The target was a polymerase beta nucleotidyltransferase domain-containing protein from Actinomycetota, or possibly one domain of that protein. Its binding site spanned helices, strands and loops, and mixed hydrophobic side chains with both acidic and basic ones.

Target sequence: MTALAEASLTLKERQVLDLLVPELRNVFGPRLRSVWLYGSRARGETPHAESDVDLLVVLDRRSMDEDHRVYDVVWNSAEEVGASPVFFSTLVYDVDRIAQRREIRSFFIQEVDRDKIVLYGEA

The starting design was a helical minibinder of 86 residues: SLLLRFLSELLRRTKRSNLSRRQKKALERKLRRAERKVRKFARDDDADEDEVEDFLRRVAGLVAIAARLLGKDYYYFVNYVLSYFI

Backbone model:
């Protein structure tokens, strides 16, 4: 199945993801647990002019500095392709936060788990 | 609130920036939406703390992008938002 092929991403947006995921792996190594595409783009909805590419990055542990490194990778990847970084919305969780949100059946994490496309790592 | 003041400041800088029309429109819309939600949470005594945390994590990402687009280092503000949930 090619769930990513059915996502409502433009060519530039796909190119950004093709750079972004390997660079996150380079920066974080085994500490990078997952990268997920979620939201309307993962559902294949027709994007409106201001809809975002929604990304969730999961690290084994996070700090303020590591969050900034994630944001830098997203920014640099978009700029390299010539895409606008403003349309990439990035959320950073650690594995403990993911587990806690699933345990309490958070509405948000249930929607993510239902719709997400795994770009890297664990579901 | 301090968060509302920062969002308002980013909005003002966005309006007078050299960003493209498309970037300005997108960023202004996101900043206004964030302001509305901050005000909603401030009025809602029963706001779910986990929902507020998820929102603030999203605001941190928004501020990180906005600061970079505006050529400003808002590093300490991003850290302030993140400190609620680290």
């Amino acid at each position: 199945m090619t769930a990513l092929a059915e996502a409502s991403l433009t060519l530039k947006e796909r190119q950004v993801l093709d750079l972004l995921v390997p660079e996150l792996r380079n920066v974080f190594g085994p500490r990078l647990r997952s990268v997920w595409l979620y939201g309307s783009r993962a559902r294949g909805e027709t994007p409106h002019a201001e809809s975002d590419v929604d990304l969730l990055v999961v690290l084994d542990r996070r700090s303020m500095d590591e969050d900034h490194r994630v944001y830098d990778v997203v920014w640099n990847s978009a700029e390299e392709v010539g895409a606008s970084p403003v349309f990439f919305s990035t959320l950073v969780y650690d594995v403990d936060r993911i587990a806690q949100r699933r345990e309490i059946r958070s509405f948000f994490i249930q929607e993510v788990d239902r719709d997400k496309i795994v770009l890297y790592g664990e579901a | 609130s301090l968060l509302l003041r920062f969002l308002s400041e980013l909005l003002r800088r966005t309006k007078r920036s050299n960003l493209s029309r498309r970037q300005k429109k997108a960023l202004e819309r996101k900043l206004r939406r964030a302001e509305r939600k901050v005000r909603k949470f401030a009025r809602d005594d029963d706001a779910d703390e986990d929902e507020v945390e998820d929102f603030l994590r999203r605001v941190a990402g928004l501020v990180a992008i906005a600061a970079r687009l505006l050529g400003k280092d808002y590093y300490y503000f991003v850290n302030y938002v993140l400190s609620y949930f680290i």

All structures and binding outcomes described here were computed, and none was measured. At the start, the binder's helix 2 lay against the target loop bearing Val86 and Phe87. Helix 3 ran from target Arg97 and Arg101, past Tyr93, to Tyr71 and Trp75, while helix 4 covered target Met64 and His68. Each step made one or more swaps in the parent sequence, meaning the best design up to that point, and was compared with it.

The first step, R68I, was predicted to bind much more weakly. In helix 3, the binder's Arg68 had formed a salt bridge with target Asp72 and rested against Trp75. Isoleucine held no steady contact, and the binder took up a different pose. Arginine offers both a long stem for packing and a charged tip, and this spot probably needed that combination.

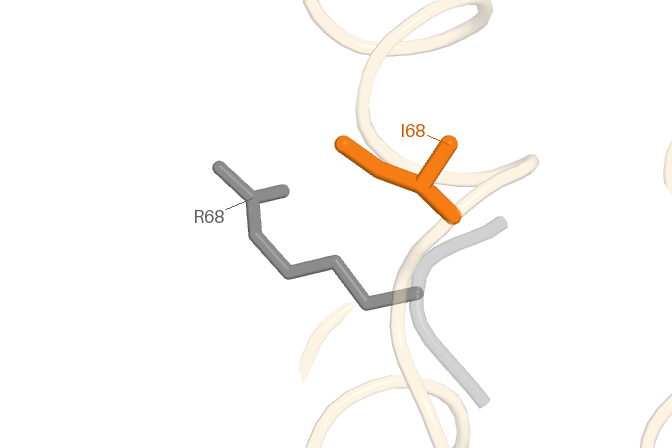
R68I with the old binder laid onto the new pose, old side chain gray and new one orange; target residues, blue in these close-ups, are too distant to be drawn here. Throughout, dashed lines are the polar contacts of just the one model drawn; the description keeps to bonds found in a majority of the models.

With G61R, also in helix 3, predicted affinity was far lower. The binder's glycine had only grazed target Tyr71 and Thr90. Arginine formed salt bridges with target Asp52 and Asp54, but in a different pose, which suggested that the original arrangement had no room for so large a side chain.

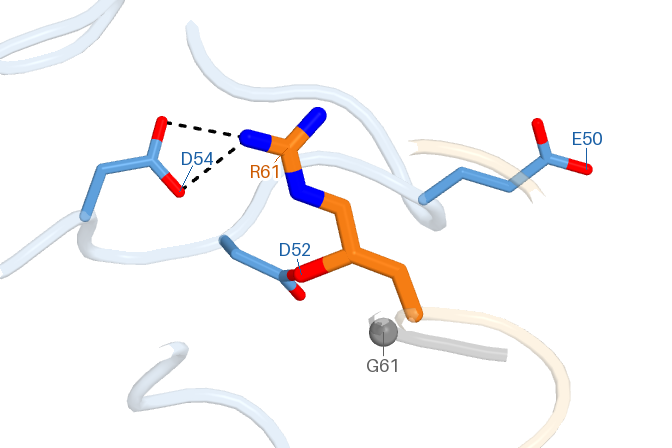
G61R with the old binder laid onto the new pose, showing target Glu50, Asp52 and Asp54.

The I65Q variant was expected to be a much weaker binder. Ile65, in the binder's helix 3, had packed against target Pro85 and Val86. Glutamine still touched Val86 and made hydrogen bonds to the backbone of Pro85 and Phe88, but these apparently did not repay the loss of a hydrophobic side chain against a nonpolar patch.

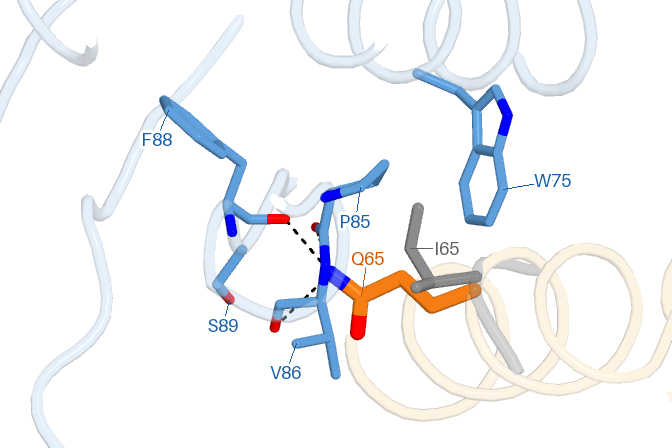
I65Q beside target Trp75, Pro85, Val86, Phe88 and Ser89.

K25E left predicted affinity about the same. Neither lysine nor glutamate at this helix 2 position kept a steady contact with the target, which probably explained why reversing the charge mattered so little. The parent sequence kept its lysine.

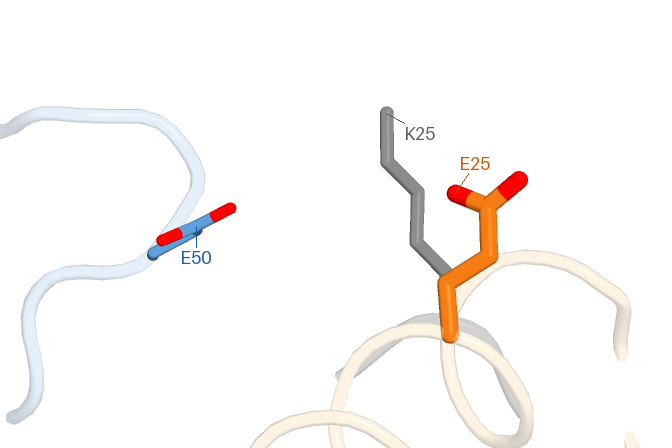
K25E, with target Glu50 drawn.

The next swap, E53Q, was predicted to bind about as tightly as the parent sequence and was not adopted. The binder's Glu53, in helix 3, had packed against target Arg97 and formed a salt bridge with it. Glutamine, of similar length but neutral, hardly reached Arg97, although binder Arg57 now leaned on that residue. This salt bridge therefore seemed dispensable.

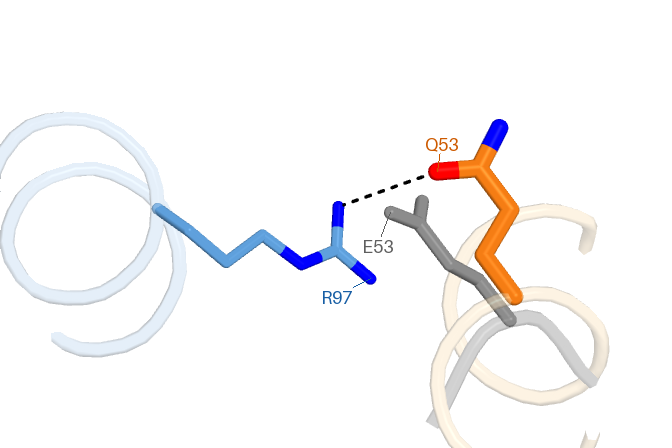
E53Q beside target Arg97.

For I65K, predicted affinity was much lower. Lysine gave up the isoleucine's packing on target Pro85 and Val86 and lay against target Glu50 instead. The pose shifted, and binder Ala26 and Lys30 lost their hold on Val86. Together with the glutamine result, this suggested that position 65 needed a nonpolar side chain.

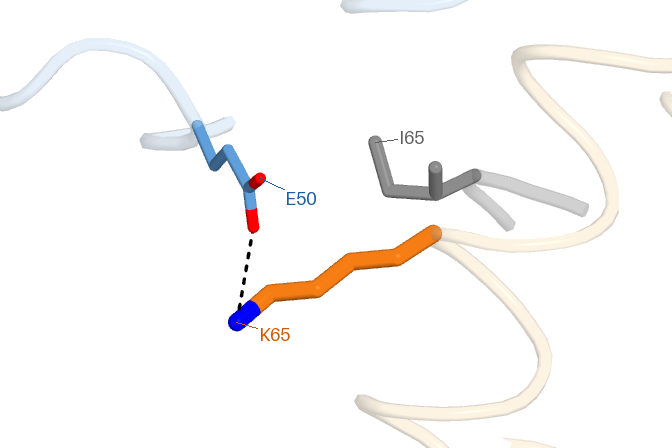
I65K with the old binder laid onto the new pose, showing target Glu50.

A64F was predicted to bind more tightly and became the parent sequence. The small Ala64 of the binder's helix 3 had touched only target Tyr71, whereas phenylalanine spread across Tyr71, Asp72 and Trp75. Its broad, flat ring probably suited a surface flanked by aromatic residues that alanine had left mostly uncovered.

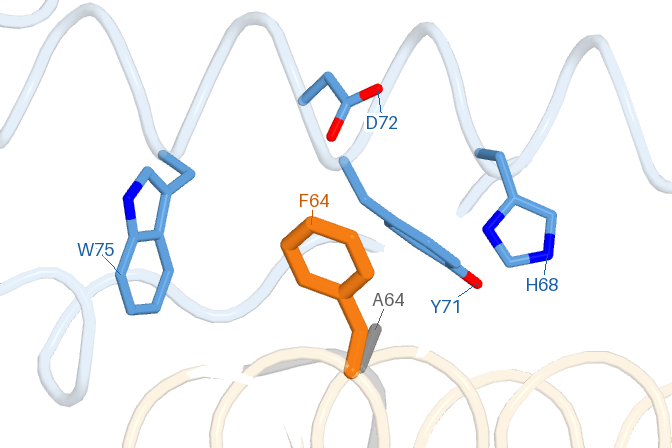
A64F with target His68, Tyr71, Asp72 and Trp75.

R57K made no appreciable difference to predicted affinity and was set aside. In helix 3, binder Arg57 had packed on target Tyr93 and hydrogen-bonded to the Val92 backbone, but it sat near the like charges of target Arg62 and Arg97. Lysine stayed on Tyr93 and close to Arg62 while avoiding Arg97. It lost the hydrogen bond, however, and binder Arg58 left target Phe108, so gains and losses may have cancelled.

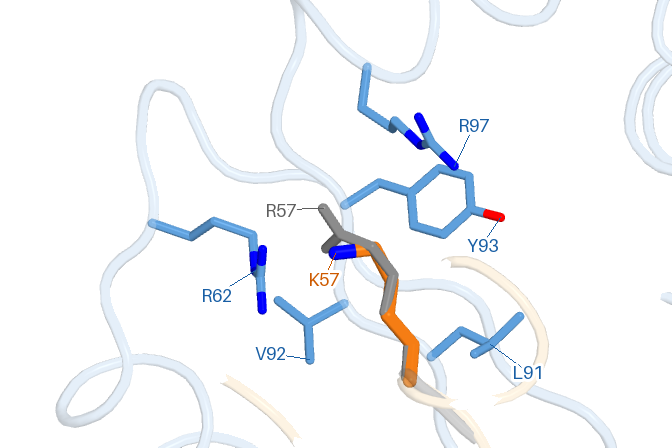
R57K among target Arg62, Leu91, Val92, Tyr93 and Arg97.

With I65V, predicted affinity was higher, and the swap was carried forward. Alongside the new Phe64, binder Ile65 had touched target Trp75 as well as Pro85 and Val86. Valine kept Pro85 and Val86 but no longer reached Trp75. The contacts alone did not explain the gain, though a smaller side chain that was still hydrophobic may have fitted more comfortably.

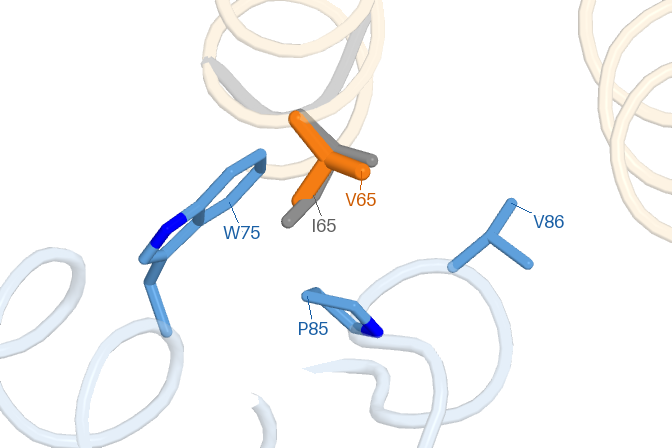
I65V beside target Trp75, Pro85 and Val86.

The double swap F64Q+L69I was expected to give a far weaker binder. Glutamine at binder position 64 retained only target Tyr71, giving up Asp72 and Trp75. Further along helix 3, isoleucine kept the leucine's contact with Trp75 and added Val86, while binder Ala26, Leu27 and Val65 all came away from Val86. Either the missing ring or the rearrangement around Val86 could have been responsible.

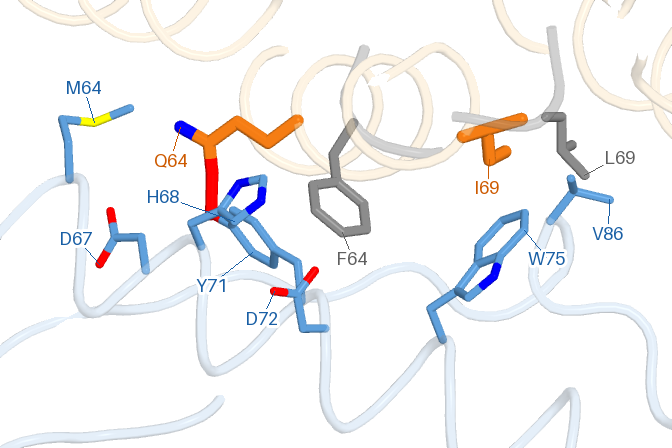
F64Q+L69I with target Met64, Asp67, His68, Tyr71, Asp72, Trp75 and Val86.

R57K+Y75R was predicted to bind more tightly, and both swaps entered the parent sequence. In helix 4, the binder's Tyr75 had hydrogen-bonded to target Asp65. Arginine turned that link into a salt bridge and still packed on His68. Lys57 lost the contact with target Leu91 but kept Tyr93 and, this time, the Val92 hydrogen bond, without lying close to Arg97.

The neighbouring acidic residues also rearranged. Binder Asp50 and Asp54 released target Arg97, Asp50 gained a backbone hydrogen bond to Arg101 and packing on Ile104, and Glu53 added a salt bridge to Arg101. R57K alone had been neutral in an earlier parent sequence, but this step could not divide the credit between the swaps.

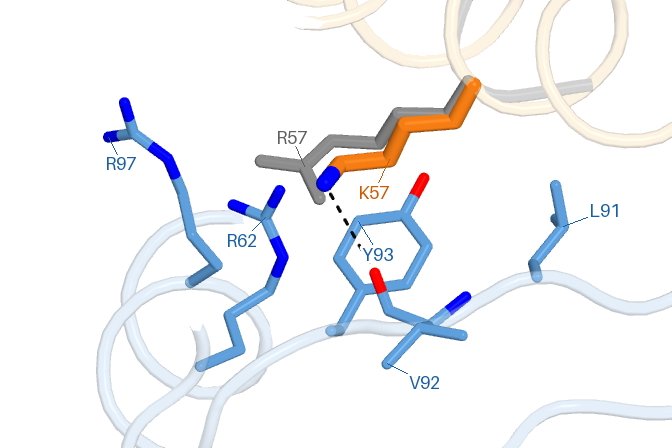
The R57K swap of this pair, with target Arg62, Leu91, Val92, Tyr93 and Arg97.

Predicted affinity was essentially unchanged by Q23E, which was not kept. Like the glutamine in the binder's helix 2, glutamate hydrogen-bonded to target Ser84. It also packed against Ser84 and Val86, while binder Ala26 lost its contact with Val86. Either the amide or the acid seemed able to partner the serine.

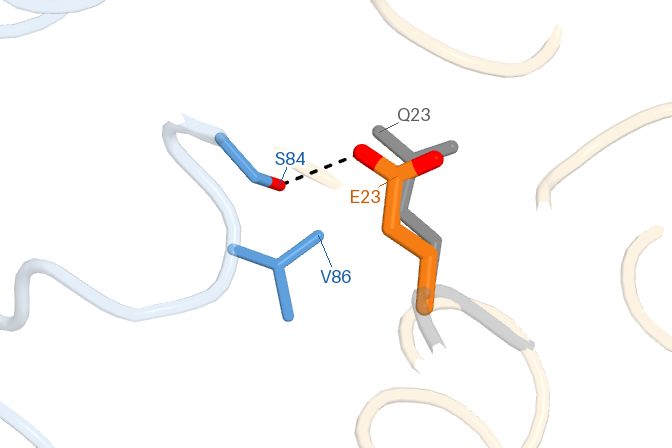
Q23E beside target Ser84 and Val86.

The E53D variant was expected to be a weaker binder. Aspartate preserved the salt bridges to target Arg97 and Arg101 but, being one carbon shorter, no longer packed on Arg97. Binder Lys57 also lost its hydrogen bond to target Val92 and ended up near Arg97. Since glutamine had been tolerated earlier, length and its effects on neighbours may have mattered more here than charge.

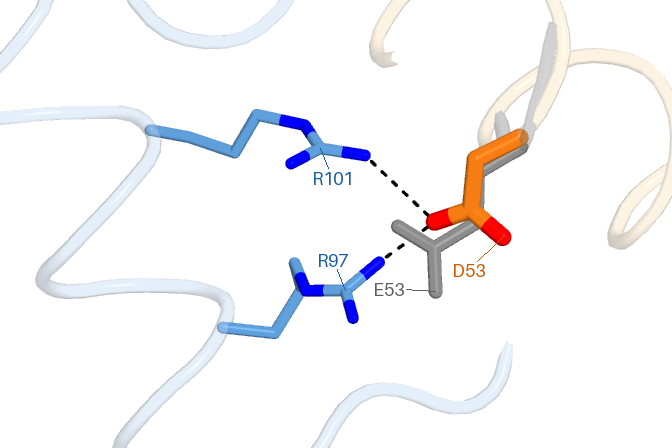
E53D with target Arg97 and Arg101.

For E53R+N79E, predicted affinity was far lower. Arginine at binder position 53 replaced the salt bridges with a positive charge near target Arg62 and Arg97. In helix 4, glutamate packed on target Met64 and His68 but lacked the hydrogen bond that Asn79 had made to His68. Binder Asp50 and Asp54 regained Arg97, and Asp50 lost Ile104 and its backbone bond to Arg101. Charge repulsion was a plausible cause, although neither swap was tested alone.

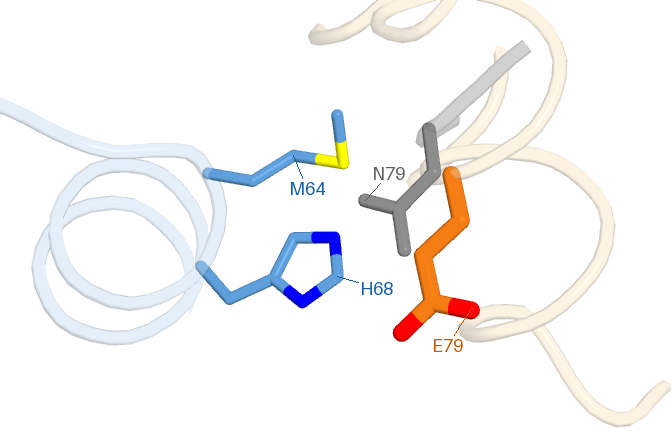
The N79E swap of this pair, beside target Met64 and His68.

D50E+F64L was predicted to bind much more weakly. In helix 3, glutamate kept the contacts of binder Asp50 with target Gln100 and Ile104 and still packed on Arg101, but lost both the salt bridge and the backbone hydrogen bond to it. Leucine at position 64 reached only target Tyr71, and binder Val65 and Tyr74 came away from target Pro85 and His68, respectively. Binder Arg58 found new polar partners in target Asp54 and Ser89, apparently without making up the difference. Both swaps removed contacts, so either could have contributed.

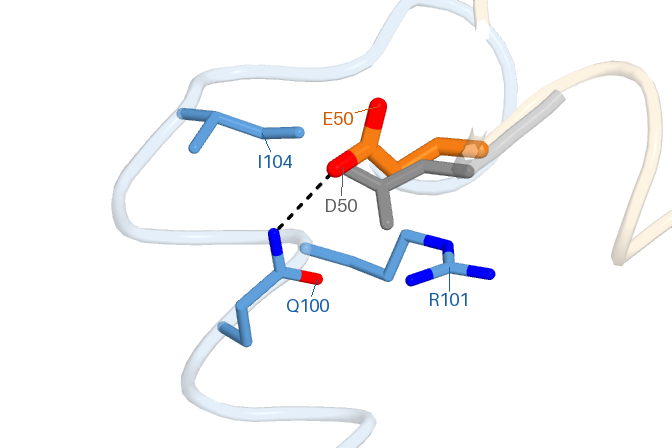
The D50E swap of this pair, with target Gln100, Arg101 and Ile104.

N79D was expected to be an equally strong binder, or nearly so, and the parent sequence stood. Aspartate closely matches asparagine in shape, and at this binder position it preserved both the packing on target Met64 and the hydrogen bond to His68.

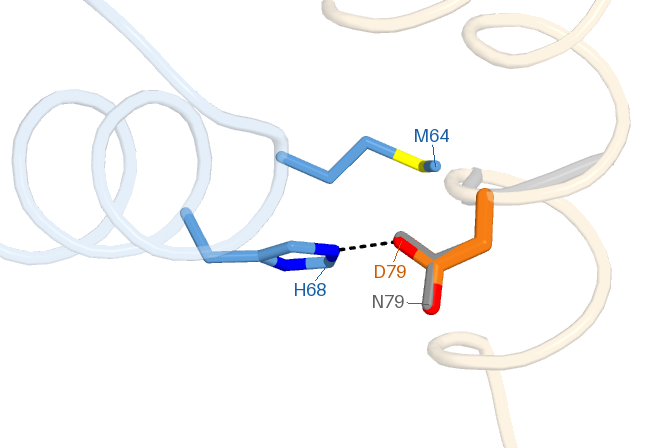
N79D beside target Met64 and His68.

With the reversion K57R, predicted affinity was lower. The binder's arginine kept the contacts with target Val92 and Tyr93 but again lay near Arg97. Binder Asp50 and Asp54 returned to Arg97, Asp50 lost Ile104 and its backbone bond to Arg101, and Glu53 lost its salt bridge to Arg101. Because Arg75 stayed in place, this step showed that lysine was favored in this background, perhaps because it let the acidic residues engage Arg101 more fully.

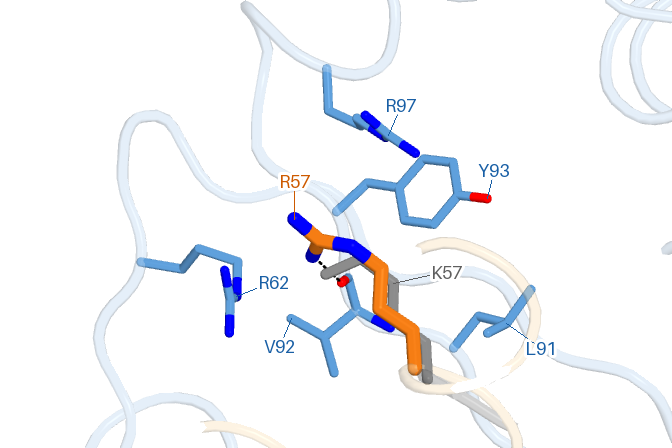
K57R among target Arg62, Leu91, Val92, Tyr93 and Arg97.

L56M was predicted to bind much like the parent sequence and was not carried forward. Neither side chain at this helix 3 position made steady contact with the target. Elsewhere, binder Arg58 gained a hydrogen bond to target Ser89, and binder Arg29 lost one to the backbone of target Glu50.

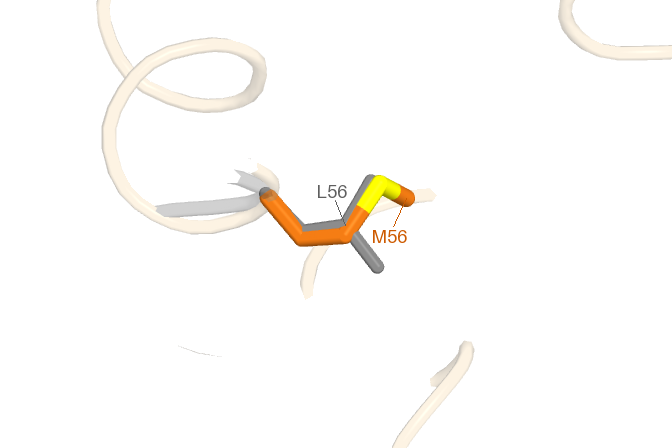
L56M, with no target residue near enough to be drawn.

The L27V+D50M variant was expected to be a weaker binder. In helix 2, the shorter valine only brushed target Val86, on which Leu27 had packed. Methionine at binder position 50 lay against target Gln100, Arg101 and Ile104 but made none of the aspartate's polar bonds. Binder Asp54 gained packing on target Phe108, while Tyr74 lost His68. The effects of the two swaps could not be separated.

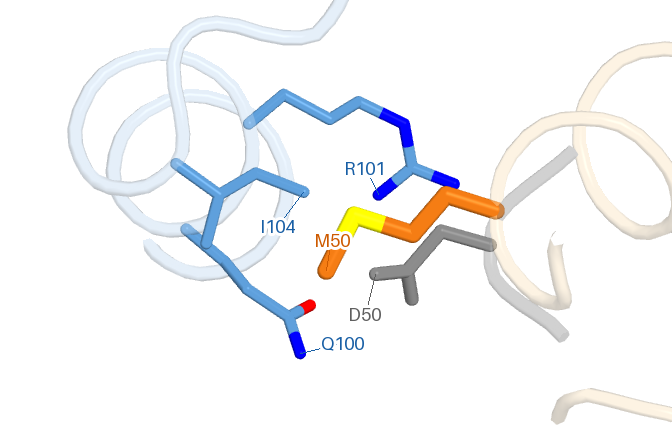
The D50M swap of this pair, with target Gln100, Arg101 and Ile104.

The best design overall carried R57K+A64F+I65V+Y75R. It was predicted to bind far more tightly than the starting design, and its interface was modelled with confidence.

Final sequence: SLLLRFLSELLRRTKRSNLSRRQKKALERKLRRAERKVRKFARDDDADEDEVEDFLKRVAGLVFVAARLLGKDYRYFVNYVLSYFI

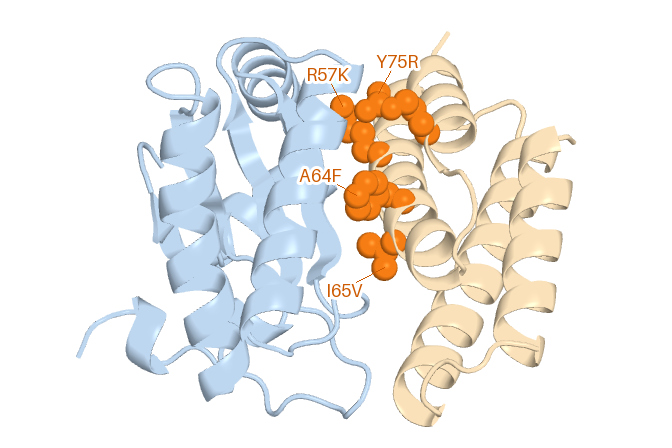
The final complex, with the target in pale blue, the binder in pale orange and the side chains that differ from the start as orange spheres.

Against this target, the predictions favored a binder whose helix 3 fitted closely over Tyr71, Trp75, Pro85 and Val86. That meant a broad aromatic ring at binder position 64, a compact hydrophobic residue such as valine at 65, and arginine at 68 to lie on Trp75 and pair with Asp72. Glycine was preferred to arginine at 61. In helix 2, binder Ala26 and Leu27 helped cover the Val86 loop, while Arg29 and Lys30 paired with target Glu50 and Asp52.

Around this centre, the predictions favored complementary polar groups. In the best design, binder Asp50, Glu53 and Asp54 faced the basic patch at target Arg97 and Arg101, although glutamine had also served at 53. Lysine was preferred at 57 once the other retained swaps were present. In helix 4, binder Arg75 paired with target Asp65, and either asparagine or aspartate at 79 could bond to His68. Positions 25 and 56, which lacked steady contacts, tolerated the swaps tried.

The changes to avoid, according to the predictions, were a polar or charged side chain at binder position 65, a bulky one at 61, a short hydrophobic one at 68 and a shortened acid at 53. Paired swaps also argued, less directly, against removing the ring at 64, replacing Asp50 or putting a positive charge at 53.